# Mutational analysis of a minibinder against a DUF192 domain-containing protein

The target is a DUF192 domain-containing protein from Verrucomicrobiota.

Target sequence: MFSRRFLPFLAVFALLSACGGSDAAKNAVPKTVDDRFAIKIGDRTVQMQIAALPPEQQKGLMFRTAMGEDEGMLFVFAGPQQQGFWMRNTILPLDIGYIDPTGELKEIYPMYPHDERPVGSRSRNIQFCLEMNQGWFARSGVKPGAMLDLKAVAEALKARGLKPEAAGLR

Starting binder sequence: GPEFLEFLKKKKPTLEELLEAFESIYENWVRIFEKFYGEKLSEEEKEAVAEQVLEVLGYFLKPKDIEALKKAVYS

Modelled complex:
Amino acid sequence: MFSRRFLPFLAVFALLSACGGSDAAKNAVPKTVDDRFAIKIGDRTVQMQIAALPPEQQKGLMFRTAMGEDEGMLFVFAGPQQQGFWMRNTILPLDIGYIDPTGELKEIYPMYPHDERPVGSRSRNIQFCLEMNQGWFARSGVKPGAMLDLKAVAEALKARGLKPEAAGLR
Amino acid sequence: GPEFLEFLKKKKPTLEELLEAFESIYENWVRIFEKFYGEKLSEEEKEAVAEQVLEVLGYFLKPKDIEALKKAVYS
Repeated sequence: MFSRRFLPFLAVFALLSACGGSDAAKNAVPKTVDDRFAIKIGDRTVQMQIAALPPEQQKGLMFRTAMGEDEGMLFVFAGPQQQGFWMRNTILPLDIGYIDPTGELKEIYPMYPHDERPVGSRSRNIQFCLEMNQGWFARSGVKPGAMLDLKAVAEALKARGLKPEAAGLR
Repeated sequence: GPEFLEFLKKKKPTLEELLEAFESIYENWVRIFEKFYGEKLSEEEKEAVAEQVLEVLGYFLKPKDIEALKKAVYS
């Protein structure tokens, strides 16, 4: 099943790369959700996977048994909204950080492996979510008010063959 | 969203309710793919999206419900 669902996206990527007109991109193979990008939040650099497409966001960090201390997953939405996350099939203890369209970290919550209740944002204006190993925000000193490097997020999206404008970025 | 998750927890959804949920999710996924790619999806690509939606729904639905839904979608 998964192999078939990626074939159309490879074809669409090839068309978009050719139509995009970038000399550097004409021979490039796009990065995928499995690749990590060095992106800052506050004063910390995190190796972020980018989950932008709906199947990637539905899978999230499910079934993962380990994640490096400064590794995480950034969920990039097609528009700001109130968000709710759950830990179905997710065995890693996680924290979630809810981030607004300006890149400002607004809210941080723990998420527990066996708790399937959605952990909802209070804000209706959430553009990104960052999932990290539980306790990472406290250990790193990254607190609400910290800024996500939106330029780096836009570059990561471009490296994946995706339009940053879909998430309100350039 | 939360409403989708609450819908999936229903003990006995009707086929009509399953089809409505499928269509809503499918249309939203197509819109998101098209925004991120900056281009309309082909009919083949839309079929692939529908297959992915059904796969995800299959994680939540009873076997008989997902089979009935697939039959209705591809009829």

All structures and effects on binding described here are computed predictions, presumably reasonable as estimates, and none has been measured.

## The face formed by helices 1 and 2

The first design introduces E55F into the binder's helix 2 and ranks far worse than its parent, the best design so far, which here is the starting sequence. Glu55 has no stable contact, whereas Phe55 lies against target Phe77, Ala78 and Ala166 in a different binding pose. Helix 1 occupies Ala78 and Ala166 in the parent, so the new ring may compete for that surface and promote a poorer arrangement.

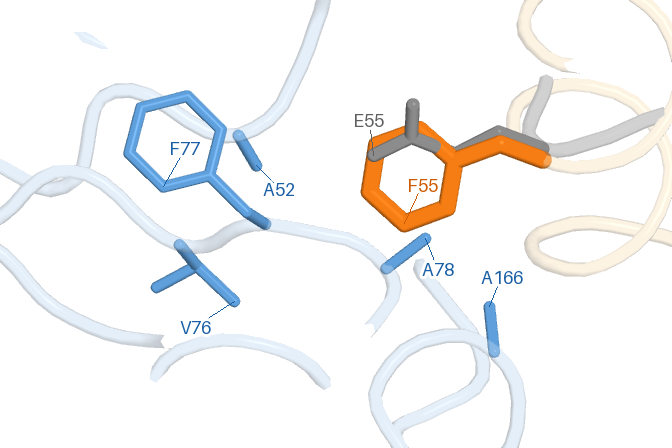
E55F near target Phe77, Ala78 and Ala166, with the old binder superposed on the new pose, the old side chain in gray, the new one in orange and target residues in blue. Dashes in these pictures mark polar contacts in a single prediction; the description keeps to bonds found in a majority of the models.

Combining I32F and K35S in helix 1 with E45Y in helix 2 is predicted to be very harmful. In the parent, Ile32 touches target Pro54 and Ala78, Lys35 hydrogen-bonds to the Ala78 backbone and rests on Ala166, and Glu45 meets target Pro8. The mutant cannot be placed reliably. Crowding at position 32 and a lost hydrogen bond at 35 are plausible causes, but the mutations cannot be judged separately.

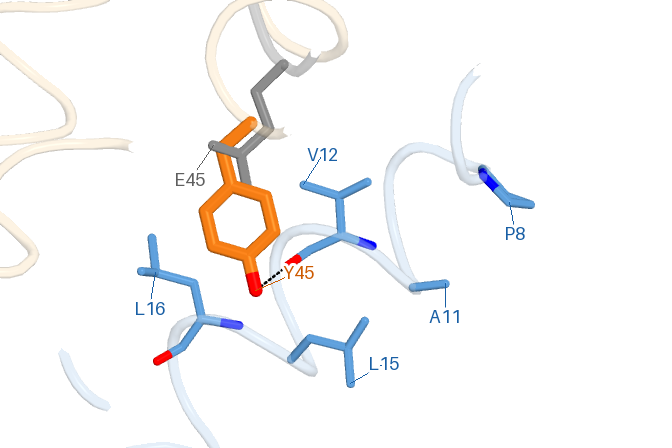
E45Y, shown with target Pro8, Ala11, Val12, Leu15 and Leu16.

A48R, in helix 2, leaves the ranking essentially unchanged and is not retained. The pose shifts, but neither alanine nor arginine holds a lasting contact, so the added charge apparently finds no partner.

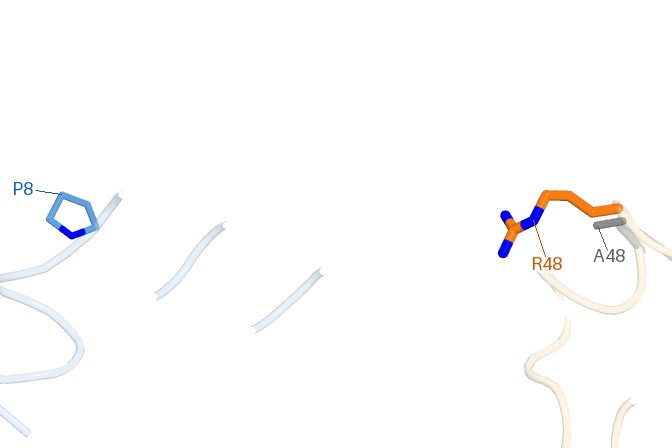
A48R, shown with target Pro8.

A design carrying W29Y, K35Y and F36Q in helix 1 and E51D in helix 2 ranks far worse. The parent's Trp29 covers target Pro54, Pro55 and Gln58, while Phe36 sits among target Ala52, Leu53, Ala78, Leu162 and Ala166 and shares a backbone hydrogen bond with Lys163. Binder Lys35 bonds to target Ala78, and Glu51 forms a salt bridge with target Arg4. No dependable pose emerges for the mutant. Polar glutamine seems a poor match for the hydrophobic site of Phe36, although any of the four mutations could contribute.

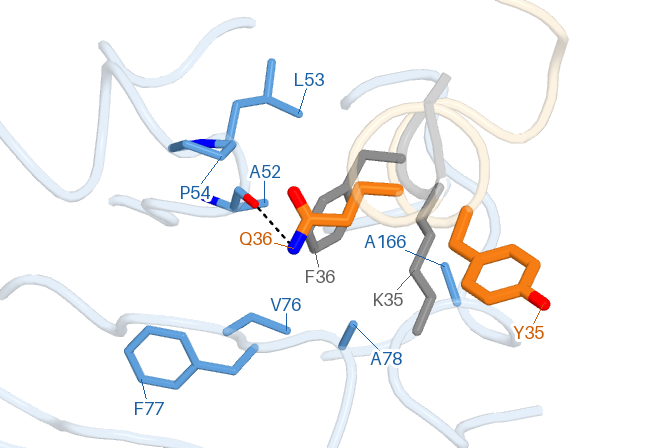
F36Q and K35Y, shown with target Ala52, Leu53, Ala78 and Ala166.

The single helix 1 mutation F33L is predicted to be harmless, though without benefit, and the starting sequence remains the parent. Phe33 contacts target Phe9, Leu53, Pro54 and Pro55; in a shifted pose, Leu33 keeps only Leu53 and Pro54. A smaller hydrophobic side chain therefore appears sufficient for this nonpolar patch.

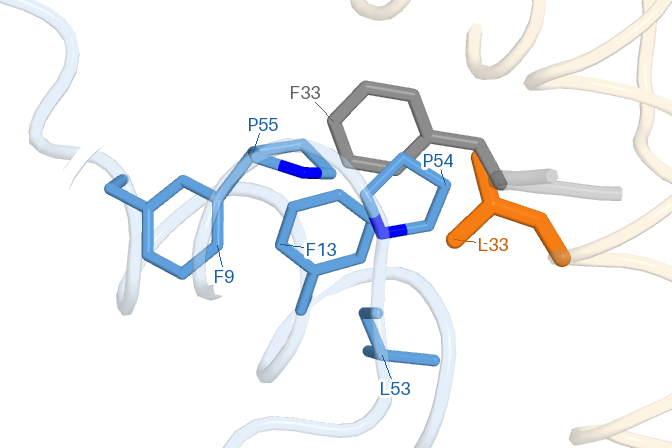
F33L, shown with target Phe9, Phe13, Leu53, Pro54 and Pro55.

## The binder's loops and flanking positions

With E3L, in the N-terminal loop, the design ranks better and becomes the parent. Glu3 has no persistent contact, but Leu3 lies against target Trp86 and Pro118 and pairs its backbone with Gly84. The pose shifts and neighbouring residues join in: binder Gly1 makes backbone hydrogen bonds to target Trp86 and Glu131, and Pro2 meets target Gln57, while Ile32 loses target Ala78. Replacing a carboxylate with a hydrophobic group probably lets the terminus settle beside the tryptophan and proline rings, bringing its backbone within bonding distance.

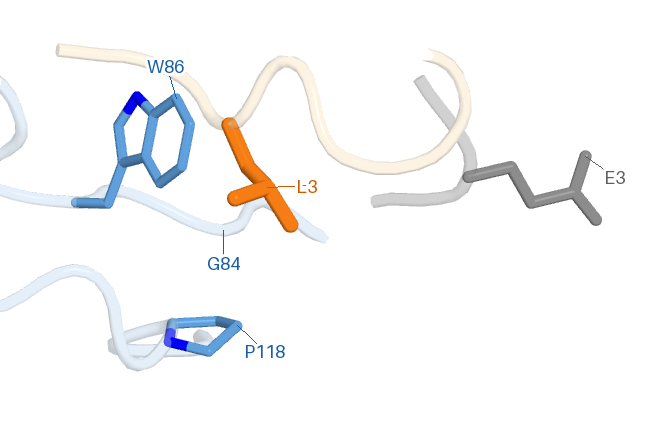
E3L beside target Gly84, Trp86 and Pro118, with the old binder superposed on the new pose.

E39W in the loop after helix 1, V73S in helix 3 and S75G at the C-terminus together make no appreciable difference and are not carried forward. Positions 39 and 75 engage the target neither before nor after, and Ser73 gives up the contact of Val73 with target Phe2. Elsewhere, binder Pro2 gains a backbone hydrogen bond to target Trp86 and Leu3 reaches target Phe85, while Phe36 loses target Ala78. These changes may offset one another.

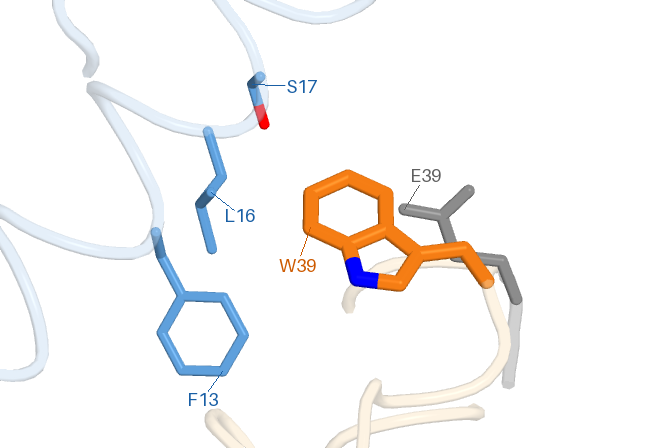
E39W, shown with target Phe13, Leu16 and Ser17.

The loop mutations L8V, K11P, E39K and L41F are jointly predicted to be helpful, and all four enter the parent. Val8 touches target Trp86 as Leu8 does, and positions 11 and 39 remain without steady partners. The new contact comes from Phe41, which, unlike Leu41, reaches target Phe13. Aromatic packing is a reasonable explanation, but loop stiffening by proline or the charge reversal at 39 could also matter.

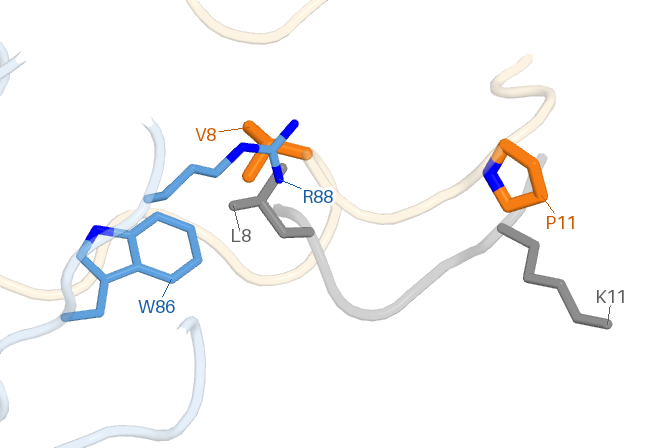
L8V and K11P, shown with target Trp86 and Arg88.

A design with L3V and K9M in the N-terminal loop and E55L in helix 2 ranks level with the parent, which stays in place. Val3 preserves the backbone bond to target Gly84 and the contacts with Trp86 and Pro118, and adds packing against Gly84 and Phe85. Binder Trp29 also picks up target Gln58. Position 9 stays unengaged, and Leu55 loses the marginal contact of Glu55 with target Phe9. Since leucine is tolerated here, hydrophobicity alone probably does not explain the E55F result.

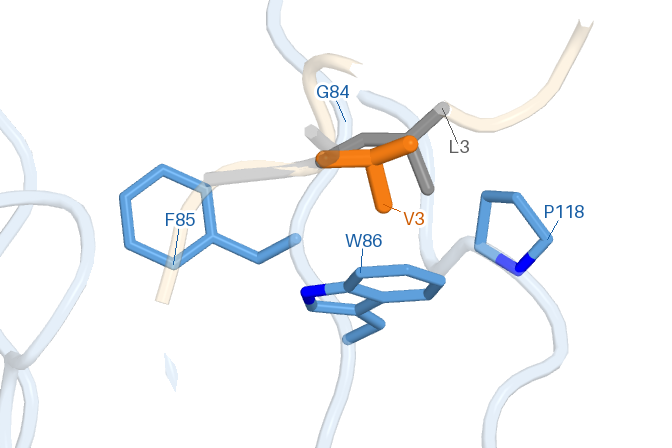
L3V, shown with target Gly84, Phe85, Trp86 and Pro118.

P2Q and F4R, together with the reversion F41L, rank worse. The parent's Pro2 nestles among target Gln57, Phe75, Phe77 and Phe85, and Phe4 touches target Gln58. In the mutant, the terminus slips by one residue. Gln2 takes over from Gly1 the backbone bond to target Trp86 and also bonds to Arg88 and Thr90, while Arg4 replaces Leu3 at target Gly84, Trp86 and Pro118. Leu41 loses target Phe13 and only grazes Leu16. The new hydrogen bonds may not compensate for removing proline from its aromatic surroundings, although the change at 41 confounds that reading.

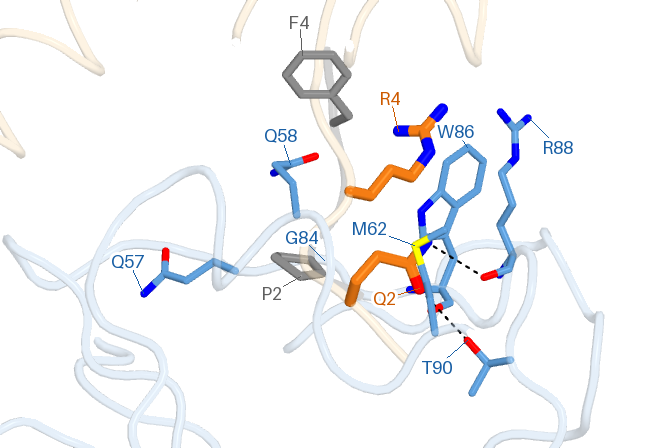
P2Q and F4R near target Gln58, Gly84, Trp86, Arg88 and Thr90, with the old binder superposed on the new pose.

## Helix 1 and the surroundings of target Trp86

S24E is predicted to be neutral and is not adopted. This helix 1 position makes no sustained contact as either serine or glutamate, which is consistent with its indifference to the added charge.

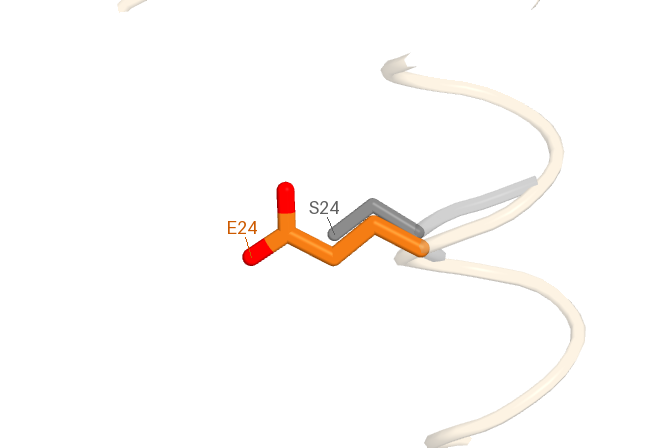
S24E, with no target residue near enough to be drawn.

The ranking also holds steady when V8I and K9I in the N-terminal loop accompany F60M in helix 2, so the parent is unchanged. Ile8 loses target Trp86, and position 9 still has no partner. Phe60 contacts target Met62, Trp86 and Arg88, with a backbone hydrogen bond to Arg88, whereas Met60 retains only Trp86. Binder Trp29 meanwhile gains target Gln58. The contacts do not fully explain why these losses cost so little, though methionine may preserve enough nonpolar contact with the tryptophan.

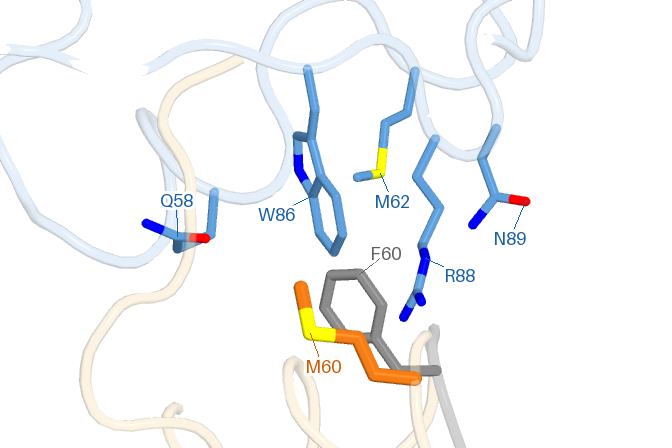
F60M, shown with target Met62, Trp86 and Arg88.

Three loop mutations, L3Y, F7I and K39F, yield a design that ranks better and is taken as the parent. Like Leu3, Tyr3 bonds through its backbone to target Gly84 and rests on Trp86 and Pro118. Positions 7 and 39 have no stable contacts in either design, but the backbone of binder Val8 gains a hydrogen bond to target Arg88. The flat tyrosine ring may suit the target's tryptophan and proline better than leucine does, although no design isolates its contribution.

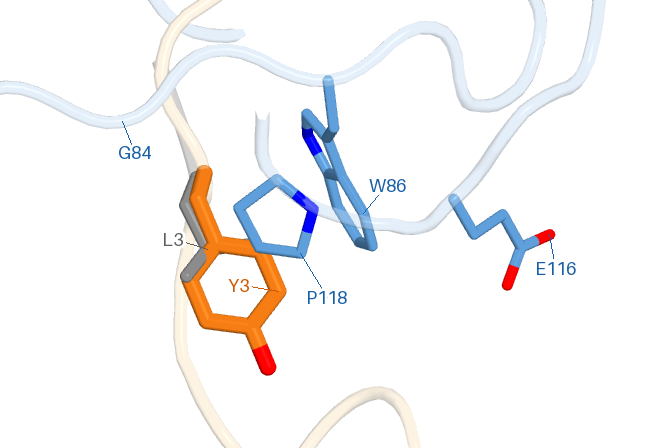
L3Y, shown with target Gly84, Trp86, Glu116 and Pro118.

## The helical face and the N-termini of both chains

E47M, in helix 2, ranks about the same as the parent and is set aside. Glu47 has no regular partner, while Met47 reaches target Arg4 and Phe6; at the same time, binder Tyr37 loses target Phe13. The design appears to trade one contact near the target's N-terminus for another.

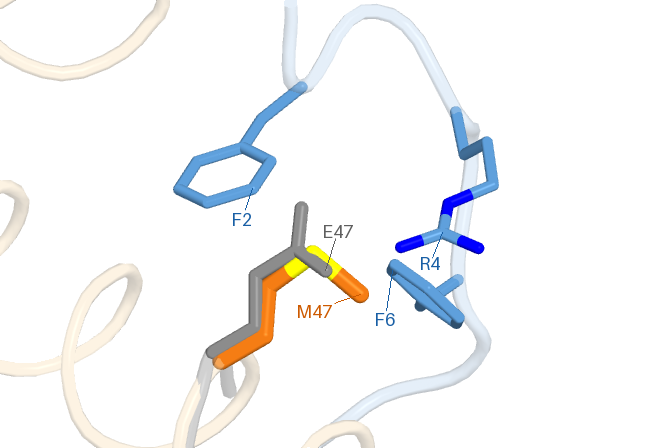
E47M, shown with target Phe2, Arg4 and Phe6.

In helix 1, F33Y is predicted to be harmful. Tyr33 keeps the contacts of Phe33 with target Leu53, Pro54 and Pro55 but loses Phe9. That loss is unlikely to be the whole explanation, because Leu33 also lacks the contact and is tolerated in the starting background. More probably, the hydroxyl group is hard to accommodate on a nonpolar patch, where it would shed water without gaining a hydrogen bond.

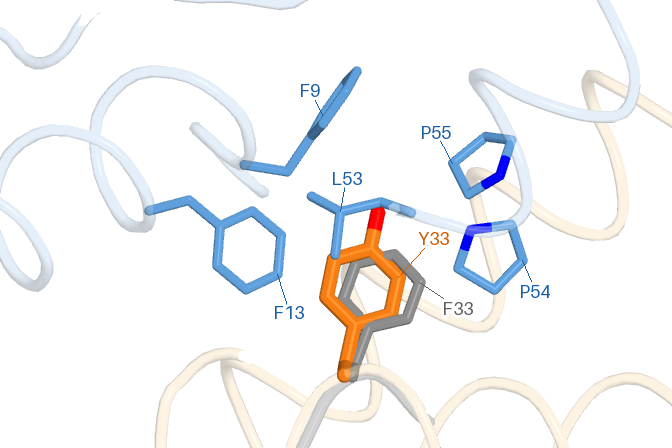
F33Y, shown with target Phe9, Phe13, Leu53, Pro54 and Pro55.

Introducing G1L and Y3M at the N-terminus with F60E in helix 2 makes the design rank far worse. Leu1 keeps the backbone bonds to target Trp86 and Glu131 and adds packing against Gln58, Met62, Phe75 and Trp86, and Met3 reproduces the contacts of Tyr3. Glu60 forms a salt bridge with target Arg88 but abandons Met62 and Trp86. The backbone hydrogen bonds of binder Pro2, Val8 and residue 60 disappear, as does the contact of Ala48 with target Phe9. A salt bridge may be a poor substitute for hydrophobic packing at 60, or Leu1 may crowd the terminus; the design does not distinguish these possibilities.

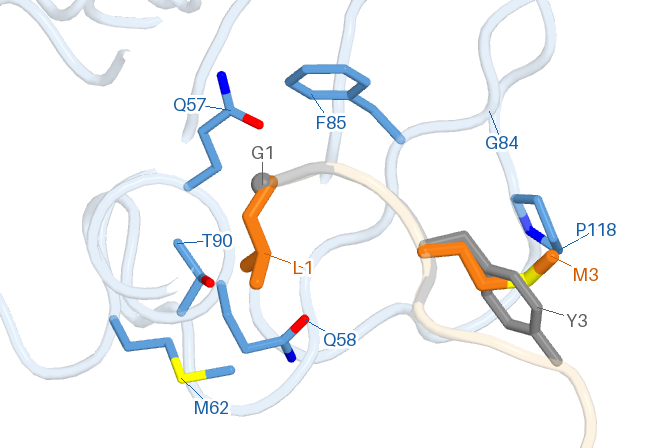
G1L and Y3M, shown with target Gln58, Met62, Gly84 and Pro118.

W29V in helix 1, G38Y in the following loop, and E45M and Y59N in helix 2 are together predicted to be strongly harmful. Trp29 spans target Pro54 and Pro55, but Val29 reaches only Pro54. Tyr59 lies against target Lys59 and Phe63, with a backbone hydrogen bond to Asn89, whereas Asn59 touches target Arg5 in a shifted pose. Binder Pro2 and Val8 lose their hydrogen bonds, and Val8 leaves target Trp86. Closer contacts of Tyr38 with target Lys163, and of Met45 and Phe41 with target Leu16, do not compensate. Removing two large aromatic side chains is the likeliest cause, though neither removal is tested alone.

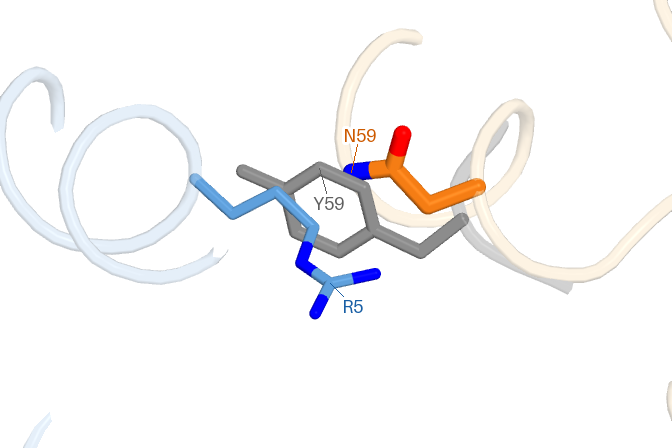
Y59N beside target Arg5, with the old binder superposed on the new pose.

## The interface as a whole

The best design overall is the one produced by L3Y, F7I and K39F. It carries E3Y, F7I, L8V, K11P, E39F and L41F relative to the starting sequence, ranks far better than that sequence, and has a confidently predicted interface.

Final binder sequence: GPYFLEIVKKPKPTLEELLEAFESIYENWVRIFEKFYGFKFSEEEKEAVAEQVLEVLGYFLKPKDIEALKKAVYS

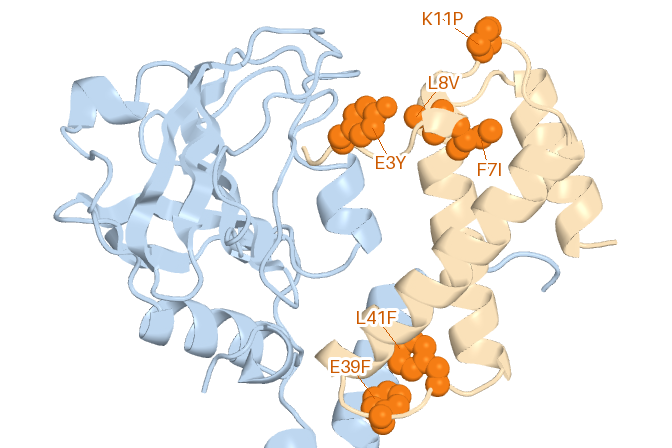
The whole final complex, with the target in pale blue, the binder in pale orange and side chains that differ from the start as orange spheres.

The predictions favor a binder whose N-terminus forms backbone hydrogen bonds with target Gly84, Trp86 and Glu131. This arrangement is best served by glycine at position 1, proline at 2 against target Phe75, Phe77 and Phe85, and a hydrophobic or aromatic residue at 3 over target Trp86 and Pro118. Leucine and valine both appear suitable at 3, and the best design has tyrosine. Binder Val8 and Phe60 add contacts with target Trp86 and Arg88, and methionine is tolerated at 60.

Along the helices, the predictions favor largely nonpolar packing: Trp29 and Ile32 on target Pro54, phenylalanine or leucine at 33 beside target Leu53, and Phe36 and Tyr37 against target Leu53 and Leu162. Binder Phe41 extends this surface to target Phe9 and Phe13, and Tyr59 covers target Lys59 and Phe63.

The clearest choices to avoid are tyrosine at 33 and phenylalanine at 55, each predicted to be harmful alone. With less certainty, because the mutations occur in groups, the predictions also disfavor replacing Pro2 with glutamine and exchanging the aromatic residues at 29, 36, 59 and 60 for small or polar ones, even when new hydrogen bonds or a salt bridge appear in return.